# Substitutions in a minibinder against an LprI domain protein

The target is a lysozyme inhibitor LprI N-terminal domain-containing protein from Aureimonas ureilytica, or possibly one domain of it.

Target sequence: MEEPICSALGRIKVVCRLADDIEVRQDEANGEAVRLPADELDPFLFMIEEARRAVSALSELYQSTWAAEAASEVNALEQARAAKLTGDLEHEELRALICQHRAAAIAYDAAAANAGELDAPPEAAELLDIKAVQWKEASAALLSWRPSTCAGNADRIRYLFHDENGIWKDCRPTEDELTMLFASMAEVGHGG

Starting minibinder, 63 residues: SRTRKQRIQTHFLVWLRRKAAEGNPFLAGVDLSSPDEFDFDAFYDLPEGNRLYQAFQDYLFSR

The predicted pose of the binder on its target:
């Protein structure tokens, strides 16, 4: 039950974030209509469809679920302790991925600034190419990371959209990036 | 501070300097000295400018 809920919640959070971006653009246009080109609209519609499908799957699971006898009080406490440990380990794993991505983003930004100087040596352009690859690899690692809890997935989504170095802080997700993120959420489990 | 989009645009301009040094005739009269002063949107609207941007993305993402 919690895995379908976590997946649906994660998808809904992405849809809400994209909708907020549209609202900001409408404010910048002084309330006039904002036209979305296909490369911005298609990812938005893709996420709406994924959220709808996840909610439908949850509804079907709920309807097919019969009341199960709750585990004994002892088993419930052991499950809660295991869930907490899983959440703690997951949190450390995500923190490491975020730290690596942030460092790569900062290094890429610095390499771009340095190579952008007119007098920059040829080595600066080569270093910039290297840092771009490292940044893309760190971004892919973060997007493809498979959270085991709703809280972990929510924390990742918050970094992606709201951190100063988040992949989508100032850029809209591409369809490929969203596909990677969605695939990573297919096995979101019960972490507590 | 600068956005991620601006850093990618700076990278594109650095790549364009390489293409100009290689002798691309479309770039011969283009001022590539300052990423902050370059009008990327106007450049992307030119057919050859758009083609160059697609080549840059292919170069960058195929690595």
């Amino acid at each position: 039950m919690e895995e379908p809920i976590c997946s649906a919640l994660g998808r809904i959070k992405v849809v809400c974030r994209l909708a907020d971006d549209i609202e900001v653009r409408q404010d910048e246009a002084n309330g006039e209509a904002v036209r979305l080109p296909a490369d911005e609209l298609d990812p938005f519609l893709f996420m709406i469809e994924e959220a709808r499908r996840a909610v439908s799957a949850l509804s079907e699971l709920y309807q097919s679920t019969w009341a199960a006898e709750a585990a004994s009080e002892v088993n419930a406490l052991e499950q809660a302790r295991a869930a907490k440990l899983t959440g703690d380990l997951e949190h450390e794993e995500l923190r490491a991925l975020i730290c690596q991505h942030r460092a790569a983003a900062i290094a890429y930004d610095a390499a771009a600034a340095n190579a952008g100087e007119l007098d920059a040596p040829p080595e600066a352009a080569e270093l910039l190419d290297i840092k771009a690859v490292q940044w893309k690899e760190a971004s892919a690692a973060l997007l493809s990371w498979r959270p085991s809890t709703c809280a972990g997935n929510a924390d990742r989504i918050r970094y992606l959209f709201h951190d100063e170095n988040g992949i989508w802080k100032d850029c809209r997700p591409t369809e490929d990036e969203l596909t990677m993120l969605f695939a990573s959420m297919a096995e979101v489990g019960h972490g507590g | 501070s600068r956005t991620r989009k601006q850093r990618i645009q700076t990278h594109f301009l650095v790549w364009l300097r390489r293409k100009a040094a290689e002798g691309n005739p479309f770039l011969a009269g283009v001022d590539l000295s300052s990423p902050d002063e370059f009008d990327f949107d106007a450049f992307y609207d030119l057919p050859e400018g758009n083609r160059l941007y697609q080549a840059f993305q292919d170069y960058l993402f195929s690595r």

The site is mostly helical. It includes target residues from Ala105 to Leu118 and from Ala125 to Lys136, with others between Glu164 and Glu177. All structures and binding effects here come from computation rather than experiment.

Each design makes one substitution in the template, meaning the best binder so far.

## Design 1: H11D

Problem: What happens when aspartate replaces His11 in the binder's first helix?

Solution: H11D is predicted to impair binding greatly. His11 hydrogen-bonds to the target's Tyr108 and Asp129 and rests against Tyr108 and Leu128. Aspartate keeps the Tyr108 bond and the Leu128 contact, but puts a negative charge near Asp129, probably turning attraction into repulsion.

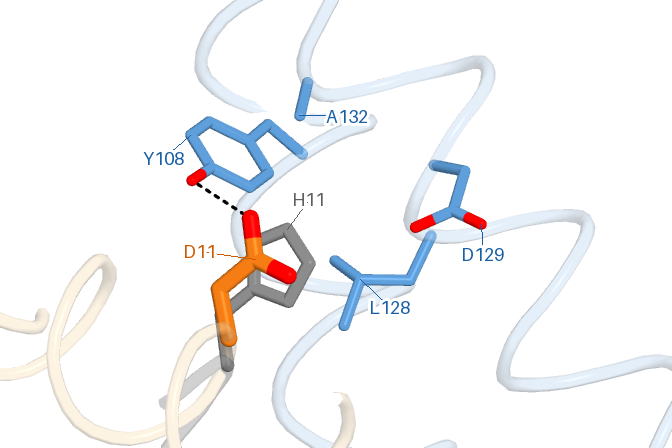
H11D, with the old side chain gray, the new one orange, and target residues Tyr108, Leu128, Asp129 and Ala132 blue. Only one of the repeated predictions is pictured each time, with dashes for its possible hydrogen bonds; the text follows the consensus of the predictions, so the two can differ.

## Design 2: H11N

Problem: How does neutral asparagine fare at binder position 11?

Solution: H11N is computed to be unfavorable. Asparagine still bonds to the target's Tyr108 and touches Leu128, but loses the Asp129 bond and the packing against Tyr108. A new salt bridge from binder Arg2 to target Asp109 does not compensate. The absence of repulsion may explain why it costs less than aspartate.

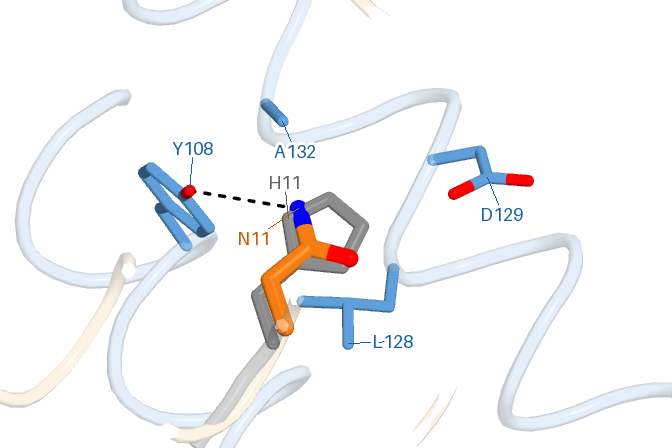
H11N beside target residues Tyr108, Leu128, Asp129 and Ala132.

## Design 3: H11G

Problem: What if glycine removes this side chain altogether?

Solution: H11G is predicted to impair binding. Both of histidine's hydrogen bonds vanish, and glycine only grazes the target's Tyr108 and Leu128, although binder Arg7 gains a hydrogen bond to target Asn165. Glycine may also loosen the helix.

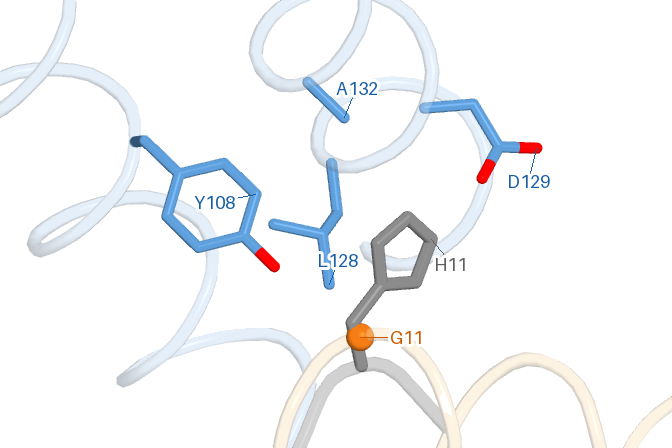
H11G with the target's Tyr108, Leu128, Asp129 and Ala132.

## Design 4: H11R

Problem: What does a long, positively charged arginine do in place of binder His11?

Solution: H11R is computed to be strongly unfavorable. The binder cannot be placed reliably, so what becomes of histidine's contacts is unknown. Arginine could in principle pair with the target's Asp129, but it may be too long for this space.

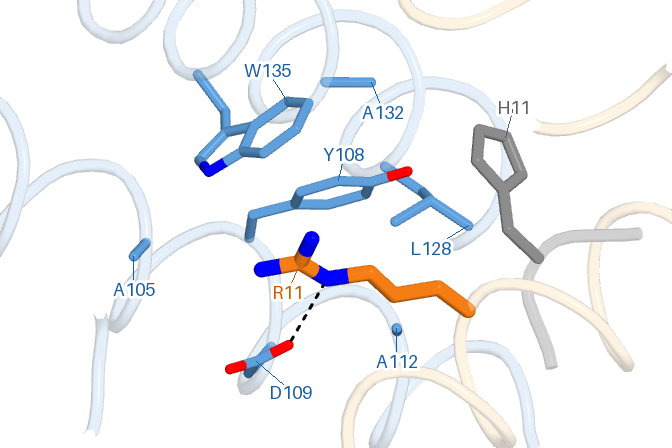
H11R among target residues including Tyr108, Asp109, Leu128 and Trp135.

## Design 5: H11L

Problem: How does hydrophobic leucine compare with histidine here?

Solution: H11L is predicted to impair binding severely, so His11 stays. Again, the model gives no dependable arrangement of the complex. Leucine's side chain cannot hydrogen-bond to the target's Tyr108 or Asp129, which suggests that bulk alone is insufficient.

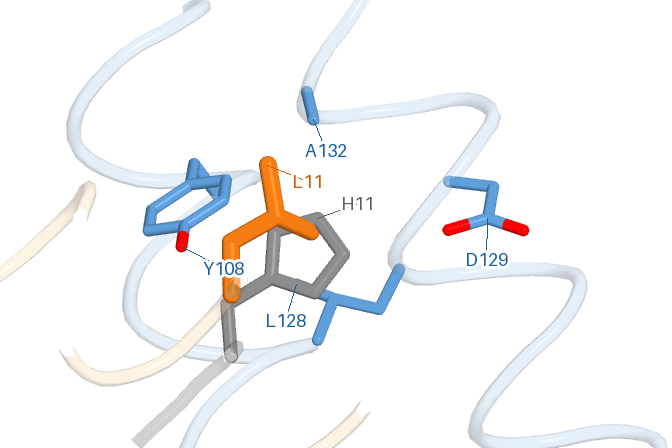
H11L near target residues Tyr108, Leu128, Asp129 and Ala132.

## Design 6: L60R

Problem: In the binder's third helix, Leu60 becomes arginine. What follows?

Solution: L60R is computed to be about neutral and is not carried forward. Leucine only brushes the target's Ala132 and Lys136, whereas arginine settles against Ala132. Binder Arg2 also gains a salt bridge to target Asp109, and binder Arg63 meets target Asp129. These extra contacts bring no clear predicted benefit.

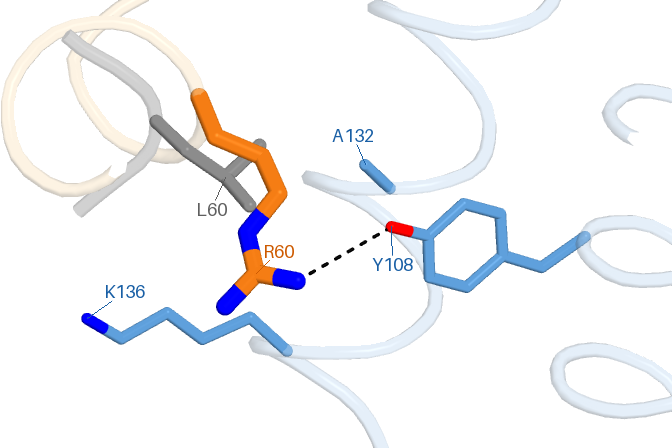
L60R with target residues Tyr108, Ala132 and Lys136.

## Design 7: I8M

Problem: What is the effect of methionine in place of Ile8, in the binder's first helix?

Solution: I8M is predicted to improve binding, and this design becomes the template. Isoleucine lies against the target's Trp135, while methionine lies against Tyr108 instead. Its flexible, unbranched chain may fit this aromatic surface better, and it generally suits helices better than isoleucine does.

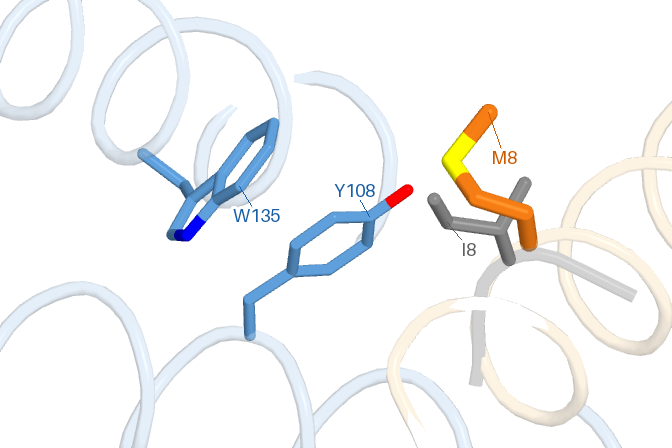
I8M beside the target's Tyr108 and Trp135.

## Design 8: S62L

Problem: With Met8 in place, what does leucine do at Ser62, near the end of the binder's third helix?

Solution: S62L leaves predicted binding about the same, and the template keeps serine. Serine scarcely reaches the target's Lys136, and leucine finds no lasting partner, so the added hydrophobic surface apparently goes unused.

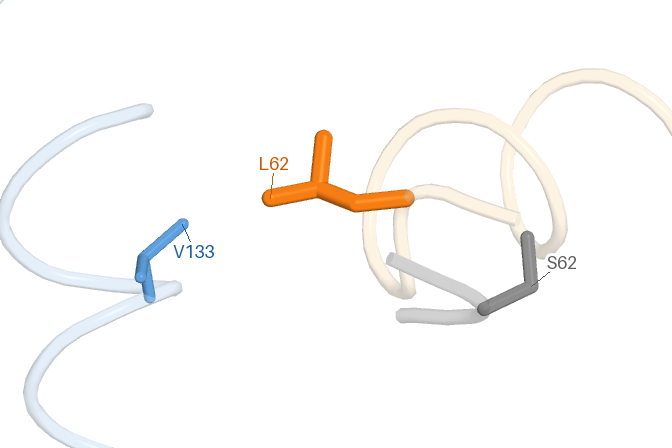
S62L near target Val133, with the old binder overlaid on the new pose.

## Design 9: V14D

Problem: Val14 in the binder's first helix becomes aspartate. How does the design fare?

Solution: V14D is computed to be highly unfavorable. Valine nestles against the target's Ala115, Ala125 and Leu128. No trustworthy placement emerges with aspartate, but burying a charge against this nonpolar patch is a likely penalty.

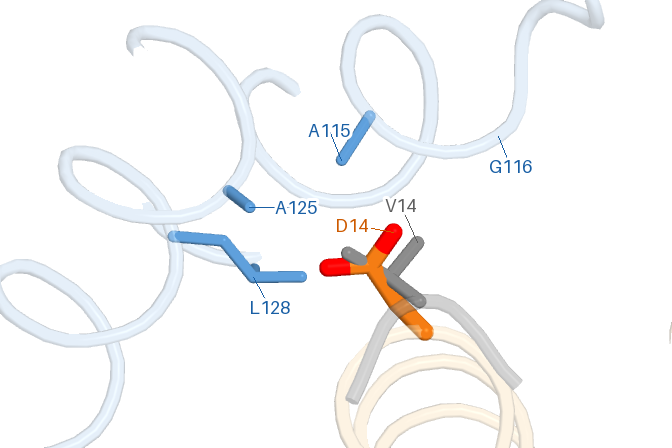
V14D with target residues Ala115, Gly116, Ala125 and Leu128.

## Design 10: H11N with Met8

Problem: What does asparagine at binder position 11 do in the template containing Met8?

Solution: Here H11N is predicted to impair binding greatly. Asparagine touches the target's Leu128 but bonds to neither Tyr108 nor Asp129, and binder Met8 loses its Tyr108 contact. Gains by binder Arg2 (with target Asp109 and Ala113) and binder Leu60 (with target Ala132) do not make up the difference. The wider loss around Tyr108 may explain the larger penalty than in Design 2.

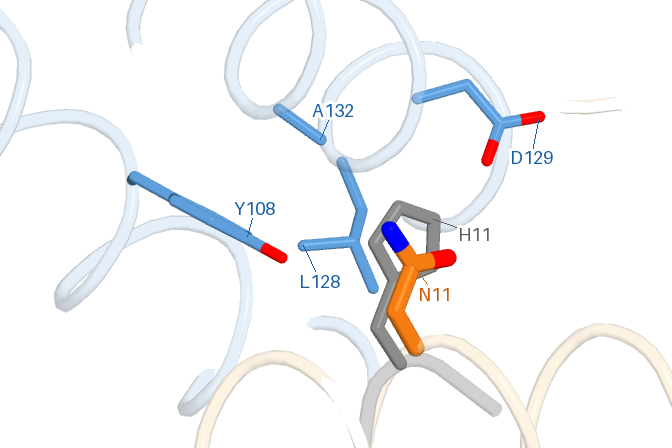
H11N shown with the target's Tyr108, Leu128, Asp129 and Ala132.

## Design 11: R17Y

Problem: What results from exchanging Arg17, in the binder's first helix, for tyrosine?

Solution: The computed effect of R17Y is strongly unfavorable. Arginine hydrogen-bonds to the target backbone at Ala115, Gly116 and Glu117, where a helix ends, while tyrosine makes no persistent contact. Arginine's positive charge and multiple donors probably suit the carbonyl oxygens exposed there.

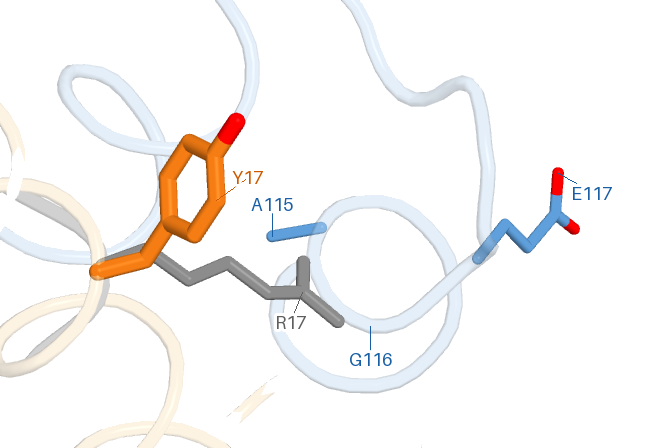
R17Y beside target residues Ala115, Gly116 and Glu117.

## Design 12: T10D

Problem: How does aspartate compare with Thr10 in the binder's first helix?

Solution: T10D is predicted to impair binding sharply. Threonine sits against the target's Ala112, which aspartate hardly reaches. Binder Arg17 also loses its bonds to the target backbone at Ala115 and Glu117, though binder Ser1 gains one to target Glu164. A carboxylate seems a poor match for alanine's methyl group and may unsettle nearby contacts.

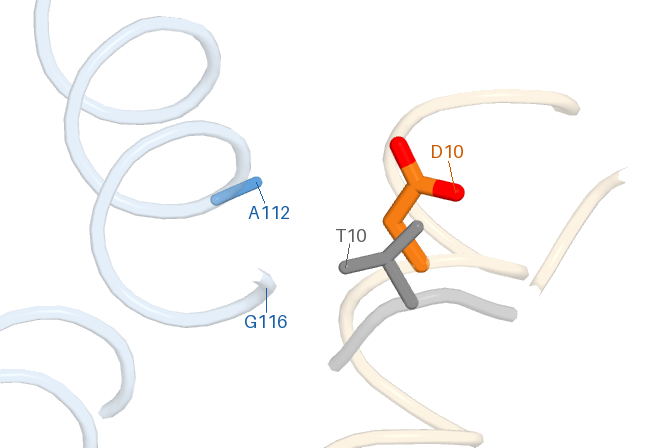
T10D with the target's Ala112 and Gly116.

## Design 13: V14I

Problem: Isoleucine adds one carbon to binder Val14. What is the effect?

Solution: V14I is computed to be very unfavorable. Of valine's target partners, isoleucine keeps Ala115 but loses Ala125 and Leu128. Bonds to the target backbone also disappear, from binder Arg17 to Ala115 and Gly116 and from binder Arg4 to Ile167. Even a little extra bulk may keep the helix from seating closely.

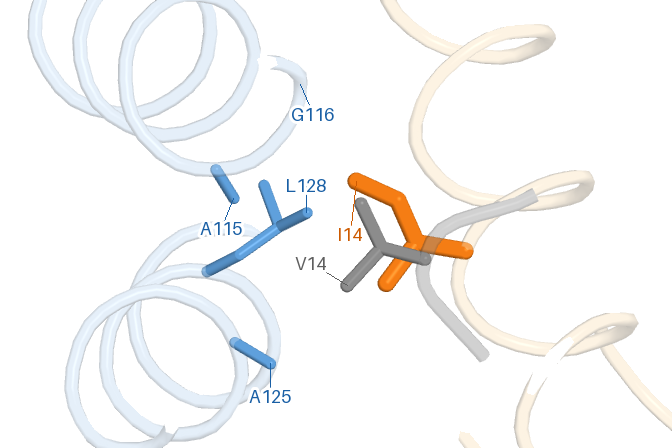
V14I among target residues Ala115, Gly116, Ala125 and Leu128.

## Design 14: V14M

Problem: What about longer, more flexible methionine at binder position 14?

Solution: V14M is predicted to impair binding greatly, so valine remains. Methionine holds none of valine's contacts, and the binder shifts on the target. Binder Arg4 loses its links to target Ile167 and Glu177, and binder Thr10 leaves target Ala112, while binder Met8 picks up target Trp135. Together with V14I, this suggests a tight size limit.

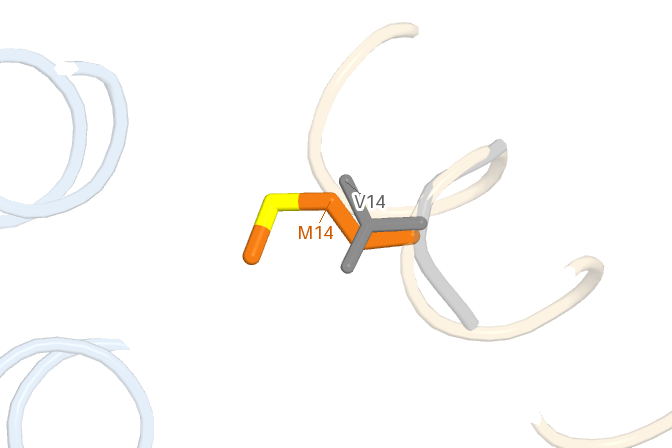
V14M, with the old binder overlaid on the new pose and no target residue close enough to draw.

## Design 15: F61D

Problem: Phe61 in the binder's third helix becomes aspartate. How does the design fare?

Solution: F61D is computed to be favorable and joins I8M in the template. Phenylalanine leans on the target's Lys136 and hydrogen-bonds to it through the binder backbone. Aspartate forms a salt bridge with that lysine instead. Binder Arg63 also gains a salt bridge to target Glu126, while binder Met8 loses its contact with target Tyr108. Better charge pairing plausibly outweighs the lost packing.

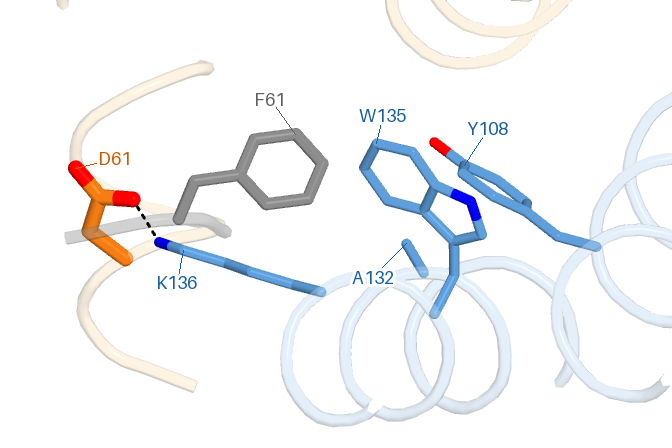
F61D with target residues Tyr108, Ala132, Trp135 and Lys136.

## What this target wants from a binder

The best design overall carries I8M and F61D. It is predicted to bind far better than the start, with a confidently modelled interface.

Its sequence: SRTRKQRMQTHFLVWLRRKAAEGNPFLAGVDLSSPDEFDFDAFYDLPEGNRLYQAFQDYLDSR

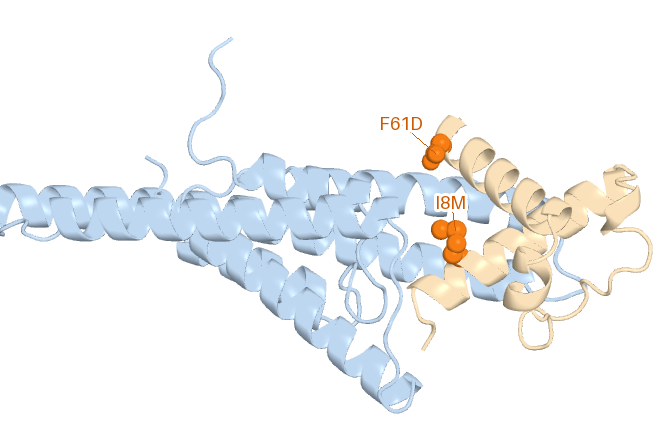
The final complex, with the target pale blue, the binder pale orange, and the I8M and F61D side chains as orange spheres.

The predictions favor a closely fitted first helix on the binder. His11 supplies hydrogen bonds to the target's Tyr108 and Asp129, and small, nonpolar Val14 fits the patch of Ala115, Ala125 and Leu128. Binder Thr10 covers target Ala112, while binder Arg17 donates hydrogen bonds to the backbone at a target helix end. Binder Arg4, Arg7 and Tyr59 also make contacts, though no substitution tests them.

Methionine is favored over isoleucine at binder position 8, although the final contacts do not explain why. At position 61, the predictions favor an acidic side chain facing target Lys136, while the substitutions at 60 and 62 make little difference. They disfavor replacing His11 or Arg17 with the residues tried, enlarging Val14, and placing aspartate at binder positions 10, 11 or 14.